# Side-chain variants of a nanobody against a Bacillales glucosaminidase-like protein

The target is a mannosyl-glycoprotein endo-beta-N-acetylglucosamidase-like domain-containing protein from Bacillales, possibly a single domain of it: MNLELTNPSILGPTRLSPEQMNLFVQSVNPHAIELATHYVAFGQYYGIRGDIAFAQALLETNYFRFTGIVQPEQNNYAGIGATGPGNPGAFFQTAEEGVLAHLQHLFAYAATEHLPSDYPLVDPRFHLVQRGSAPTWTALNGKWAVPGTTYGQTILNLYDRISKA

The starting binder is a 120-residue nanobody (VHH): EVQLVESGGGVVQPGGSLRLSCAASGFAVSRNAMYWYRQAAGIERELIASIYVAGITYYVDSVKGRFTISRDNSENTMYLQMNSLRAEDTGLYYCAARVLLDWWSTEKYWGQGTLVTVSS

The two are predicted to dock like this:
């Protein structure tokens, strides 16, 4: 197994096409919202692996079925602020803002650089993150998801399935 | 109109250095992701380095430590400083940019390429 596939950096080039990512999710959920273009665009803007972030969104939402505490009307694809029943997390006005917030939240964990300003800051919890505290996907264990002891590994396993579809 | 023009290619001996330039027009290098790709004869074009809006950089393992991507926002130009060149670095070097068209869409643009030959 390639070491990068077992513990890749959050920062890096997005490698999968929007078409490949959308087709994968639609093979599981034919009604899935088409967000892959936004993940690629914002991922490349921030220098984040937007294809792996898309896998994270699929994990967080059960393939955009929203079977957990986060509701589809929230446009929250990353579980930002979701801590249990009665606290379903952040609400974003549009799907695009929800994807933007997801990538900004990842930027807070993965990078210490100032957030570029061509897009407004929409992640309401950006400033609560210890900057640069999770440079890899598996470093999100216990931080993004609590207890989340295999959280990053689960994201990467799903990404591997997308990449082979 | 978006344009990317590479320059600085040439013939160099192994161990030598070369600096490639990619002059951009129609967009700001400071506001868009920029890339260097390399294409050796008979091989698909491959990404070797990228620089993102925040200044974050990426390098493929084969060039890491030897090549440095950078940009000069006032000249609207991206650079690739190539040190410790090897015969394997021979190829056609392309710059590319992923340019924001609006909030949600981008488009990838390519230069015409500049040839680097490392010969012993």
């Amino acid at each position: 197994m390639n070491l990068e596939l077992t513990n890749p950096s959050i920062l890096g080039p997005t490698r999968l096409s929007p078409e490949q990512m959308n087709l994968f999710v639609q093979s599981v959920n034919p009604h899935a919202i088409e967000l892959a273009t936004h993940y690629v665009a914002f991922g490349q803007y921030y220098g984040i692996r937007g294809d792996i972030a898309f896998a994270q969104a699929l994990l967080e939402t059960n393939y955009f079925r929203f079977t957990g505490i986060v509701q589809p009307e929230q446009n929250n694809y990353a579980g930002i602020g979701a801590t249990g029943p009665g606290n379903p997390g952040a609400f974003f006005q549009t799907a695009e803002e929800g994807v933007l917030a997801h990538l900004q939240h990842l930027f807070a964990y993965a990078a210490t650089e100032h957030l570029p300003s061509d897009y407004p800051l929409v992640d309401p919890r950006f400033h609560l993150v210890q900057r640069g505290s999770a440079p890899t996907w598996t470093a999100l264990n216990g931080k993004w998801a609590v207890p989340g002891t295999t959280y990053g590994q689960t994201i990467l396993n799903l990404y591997d399935r997308i990449s082979k579809a | 109109e978006v344009q990317l023009v590479e320059s600085g290619g040439g013939v160099v001996q192994p161990g030598g250095s070369l600096r490639l330039s990619c002059a951009a027009s129609g967009f700001a290098v400071s506001r868009n992701a920029m890339y260097w790709y390399r294409q050796a004869a008979g091989i698909e074009r491959e990404l070797i380095a990228s620089i993102y809006v925040a200044g974050i950089t990426y390098y493929v393992d084969s060039v890491k430590g030897r090549f440095t991507i950078s940009r000069d926002n006032s000249e609207n130009t991206m650079y690739l400083q190539m040190n410790s060149l090897r015969a394997e670095d021979t190829g056609l070097y392309y710059c590319a940019a992923r340019v924001l068209l609006d909030w949600w869409s981008t488009e990838k643009y390519w230069g015409q390429g500049t040839l680097v030959t490392v010969s012993s």

Residues are numbered sequentially along each chain, without an antibody numbering scheme. All structures and outcomes are computed predictions, untested by experiment.

The site combines a helical surface, including target H38, F42, Q44, Y45, E96 and F107, with loops around L11 to R15 and E113 to P120. In the starting design, binder CDR2 lies across the helices and both loops, CDR1 reaches target Q44 and D118, and CDR3 sets two tryptophans against a largely aromatic patch. Each mutant is compared with the baseline, the best design so far, which is initially the starting design.

## 1. Y52Q

Y52Q, in CDR2, is predicted to impair binding severely. The baseline tyrosine rests against target Q44 and G47, whereas the mutant cannot be placed reliably on the target. Glycine leaves its backbone exposed, and a flat ring probably covers that surface better than a flexible amide does.

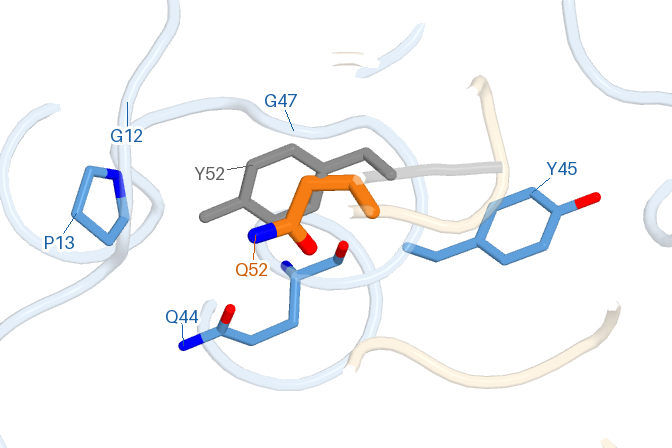
Y52Q, with the old side chain in gray, the new one in orange and target residues, including Q44, Y45 and G47, in blue. Here and below, any dashes link polar atoms that lie close in one sampled model; some don't hold up in repeat predictions, and the text doesn't count them.

## 2. A33R

The CDR1 edit A33R is predicted to impair binding greatly. Alanine only grazes target Q44, and with arginine the binder's position becomes uncertain. The space beside Q44 may be too small for a long, charged side chain.

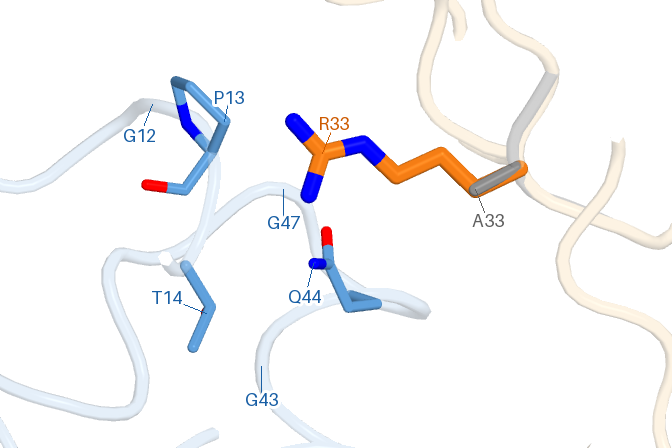
A33R, laid onto the baseline pose near target P13, Q44 and G47.

## 3. Y52R

With Y52R, predicted binding is much impaired. No dependable arrangement replaces the one in which tyrosine meets target Q44 and G47. Arginine has a planar tip, but its charge and flexibility apparently make it a poor substitute for the ring.

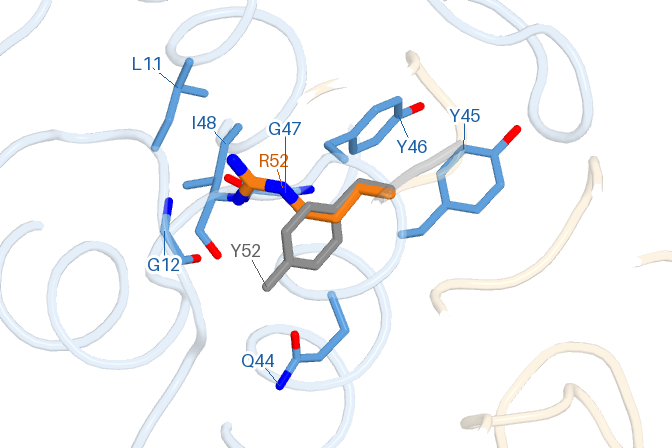
Y52R, superimposed on the baseline pose beside target Q44, Y46 and G47.

## 4. A54H

A54H, in CDR2, is predicted to impair binding sharply. The alanine methyl group sits against target F107 and P116, two nonpolar rings. The mutant has no well-defined placement, possibly because imidazole is too large and polar for this spot.

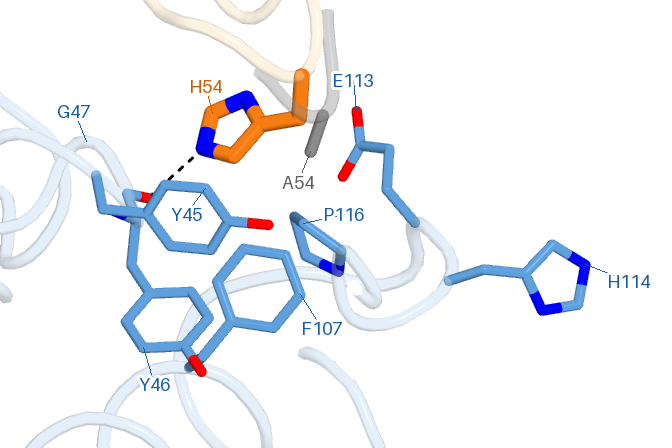
A54H with target Y46, F107, E113 and P116.

## 5. A54S

A54S is predicted to impair binding. Serine keeps alanine's contacts with target F107 and P116, and elsewhere binder R98 gains a hydrogen bond to target Q44. The likely cost is a hydroxyl partly removed from water in nonpolar surroundings.

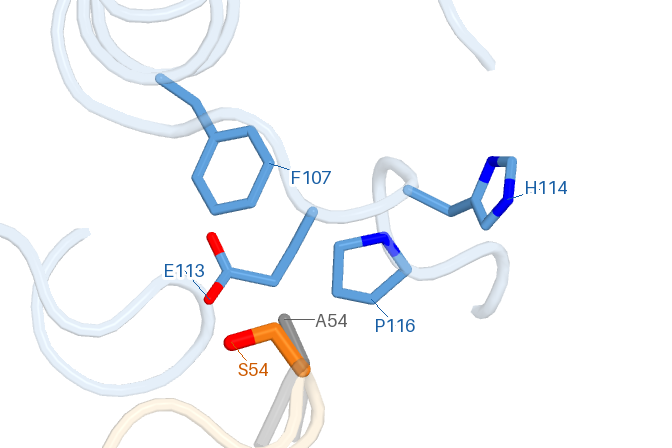
A54S beside target F107, H114 and P116.

## 6. Y52N and D102I

Together, Y52N in CDR2 and D102I in CDR3 are predicted to impair binding heavily. In the baseline, Y52 covers target Q44 and G47, while D102 only skims target Y119. The mutant's contacts are uncertain. Loss of the ring would fit mutants 1 and 3, although the effect of D102I cannot be separated.

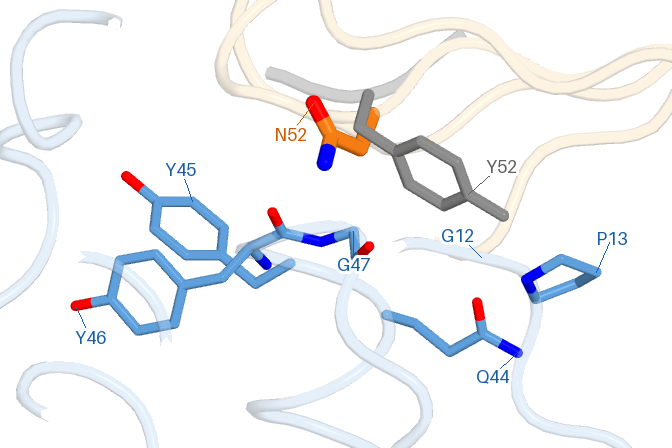
Y52N, laid onto the baseline pose near target Q44, Y45 and G47.

## 7. A54T

The A54T edit is predicted to impair binding. Like alanine, threonine touches target F107 and P116, and it also meets target Y46 and hydrogen-bonds to its backbone. These additions may not repay the cost of fitting a branched, polar group into a snug space.

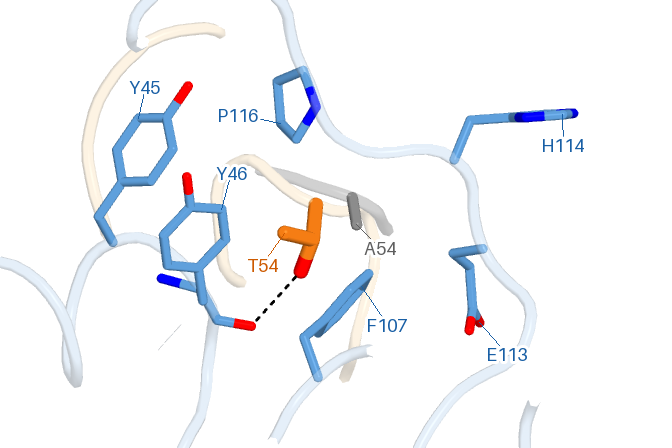
A54T among target Y46, F107 and P116.

## 8. A54D

A large impairment of binding is predicted for A54D. The complex is no longer modelled with confidence. In alanine's place against target F107 and P116, aspartate would partly bury a charge near the acidic target E113, which is plausibly costlier than burying a hydroxyl.

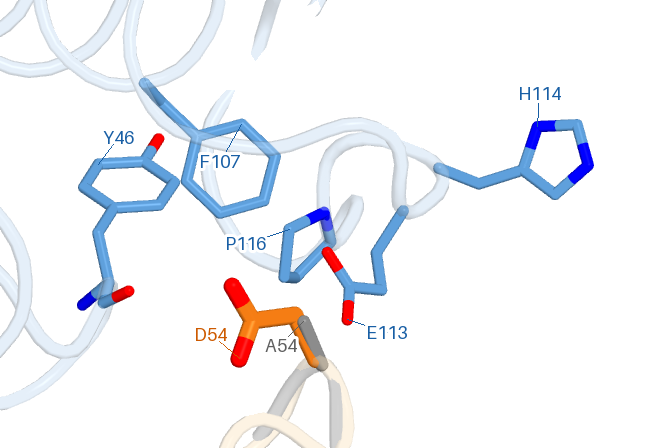
A54D, superimposed on the baseline pose with target F107, E113 and P116.

## 9. A54Y

A54Y is predicted to impair binding strongly. Tyrosine could in principle stack on target F107 or P116, the residues alanine touches, but the mutant finds no reliable position. As with histidine, there is probably no room for a ring.

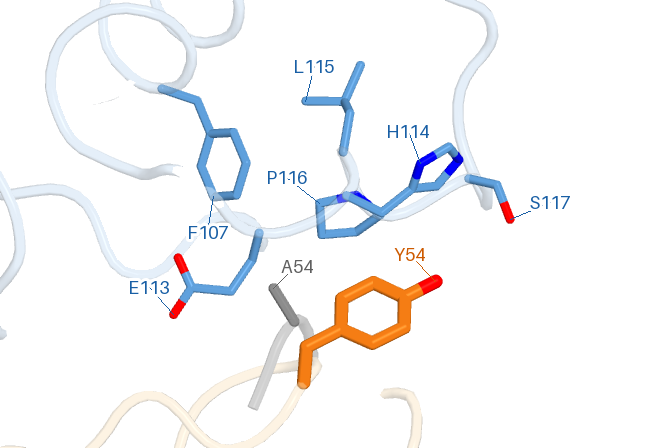
A54Y near target F107, H114 and P116.

## 10. R31Y and Y35T

The CDR1 pair R31Y and Y35T is predicted to impair binding greatly. The salt bridge from R31 to target D118 gives way to a glancing tyrosine contact. Y35 hydrogen-bonds to target Q44, whereas T35 makes no persistent target contact. Losing the charge pair, the bulk at position 35 or both could account for the result.

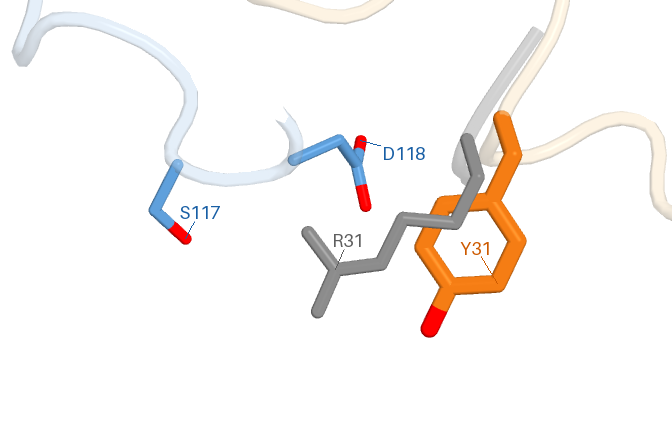
R31Y beside target S117 and D118.

## 11. V53P

V53P, in CDR2, is predicted to improve binding. Valine lies against target Y45 and P116. Proline keeps the Y45 contact, and binder A33 now settles against target Q44. Because proline restricts the backbone, it may hold the loop in a shape that seats well on the helix. V53P is carried forward into the baseline.

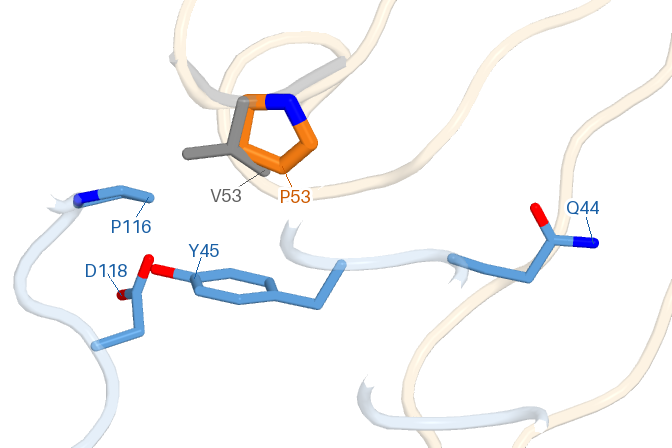
V53P with target Q44, Y45 and P116.

## 12. A54E and W104F

Combining A54E with the CDR3 edit W104F is predicted to impair binding severely. In the baseline, A54 meets target F107 and P116, and W104 spans target H38, F42 and E96. The mutant's placement is unresolved. Glutamate may share aspartate's difficulty at position 54, and phenylalanine offers less surface than tryptophan, but neither edit is tested alone.

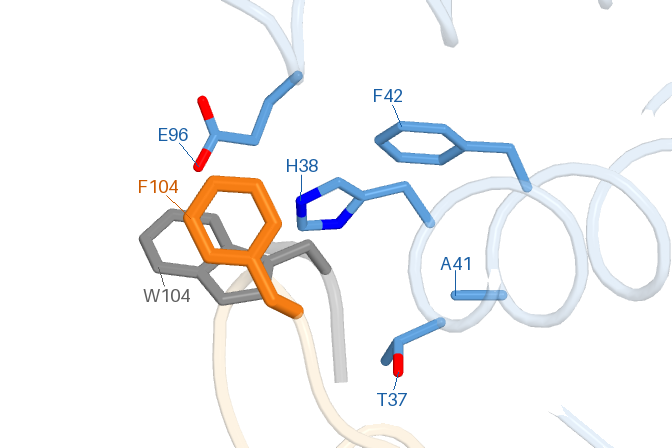
W104F, laid onto the baseline pose near target H38, F42 and E96.

## 13. A33H and P53Y

A33H with P53Y is predicted to impair binding sharply. Baseline A33 and P53 contact the adjacent target residues Q44 and Y45, respectively, while the mutant yields no trustworthy complex. Two aromatic rings may crowd this stretch of helix, and any stiffening from proline is also lost.

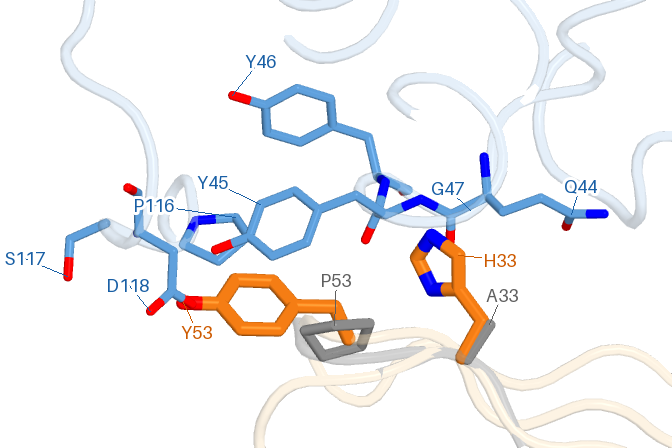
P53Y and A33H, superimposed on the baseline pose beside target Q44, Y45 and P116.

## 14. R31L and I56L

For R31L in CDR1 with I56L in CDR2, predicted binding is greatly impaired. R31 pairs with target D118, and I56 nestles among target L11, F107 and E113, but the mutant's contacts cannot be assigned. Leucine cannot form the salt bridge, a loss shared with mutant 10, though altered branching at position 56 may also matter.

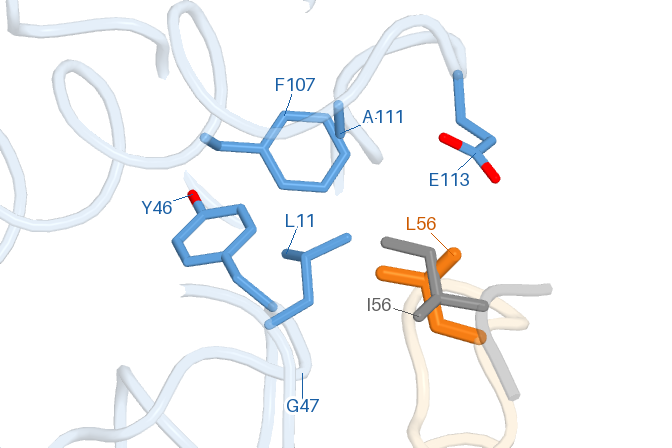
I56L among target L11, F107 and E113.

## 15. R98Y

R98Y, in CDR3, is predicted to improve binding. Both side chains lie against target Q44, so the contacts alone do not explain the difference. A neutral, more rigid ring may cover the glutamine at less cost than a mobile, charged chain. R98Y joins V53P in the baseline.

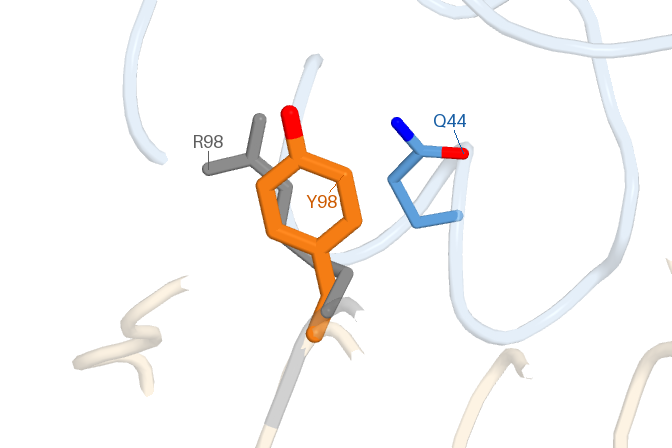
R98Y beside target Q44.

## 16. Y35F and S105R

Y35F in CDR1 and S105R in CDR3 are together predicted to improve binding. Position 35 loses its hydrogen bond to target Q44 and now only brushes that residue. Neither serine nor arginine at position 105 makes lasting contact with the target. The contacts leave the gain unexplained, and neither edit can be credited alone. Both are carried forward.

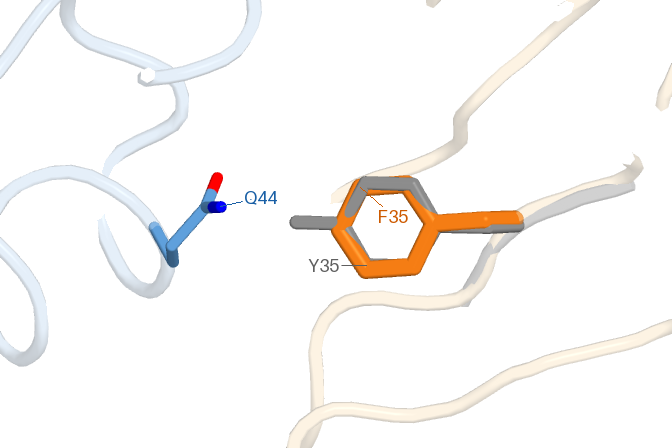
Y35F beside target Q44.

## The final design and what the target favors

The best design carries Y35F, V53P, R98Y and S105R: EVQLVESGGGVVQPGGSLRLSCAASGFAVSRNAMFWYRQAAGIERELIASIYPAGITYYVDSVKGRFTISRDNSENTMYLQMNSLRAEDTGLYYCAAYVLLDWWRTEKYWGQGTLVTVSS

It is predicted to bind far better than the starting design, and its interface is modelled with confidence.

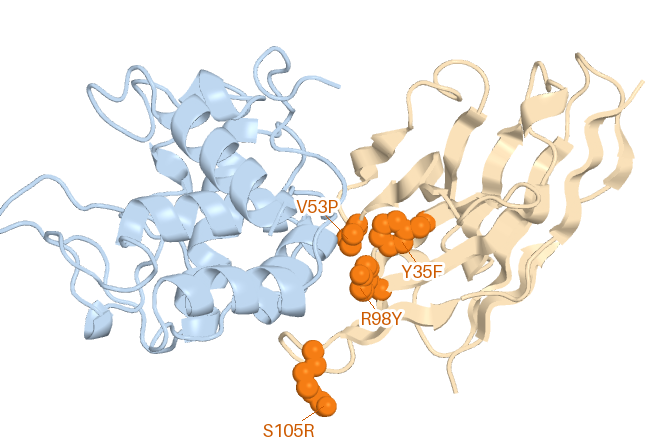
The whole final complex, with the target in pale blue, the binder in pale orange and the side chains that differ from the start as orange spheres.

The predictions favor a closely fitted CDR2. Binder position 52 prefers tyrosine over target Q44 and G47, and position 53 prefers proline, which meets both target Y45 and P116 in the final model. At position 54, against target F107 and P116, alanine outranks every replacement tried: small hydroxyl groups impair predicted binding, and rings or a negative charge impair it greatly. Around target Q44, the favored arrangement is a small residue at binder position 33 and tyrosine at 98. Phenylalanine at 35 is accepted, at least alongside R105, so the hydrogen bond there appears dispensable.

Binder R31 seems worth keeping for its salt bridge to target D118, as do the hydrophobic I56 and W104, although all three are changed only in paired edits. Other contacts are modelled but never varied. Binder W103 lies among target F42, E96, E97, L100, Y119 and P120, with a backbone hydrogen bond to Y119. Binder L47 and Y58 cover target P13, with Y58 also hydrogen-bonding to target R15. Binder L100 meets target Y45 and Y119, and binder T106 meets target A41.

Overall, the predictions favor compact side chains at binder positions 33, 53 and 54, flanked by aromatic rings and a charge pair. They disfavor replacing the ring at 52 with a flexible polar chain, adding bulk or charge at 33 or 54, and accepting a polar group at 54 for the sake of an extra hydrogen bond.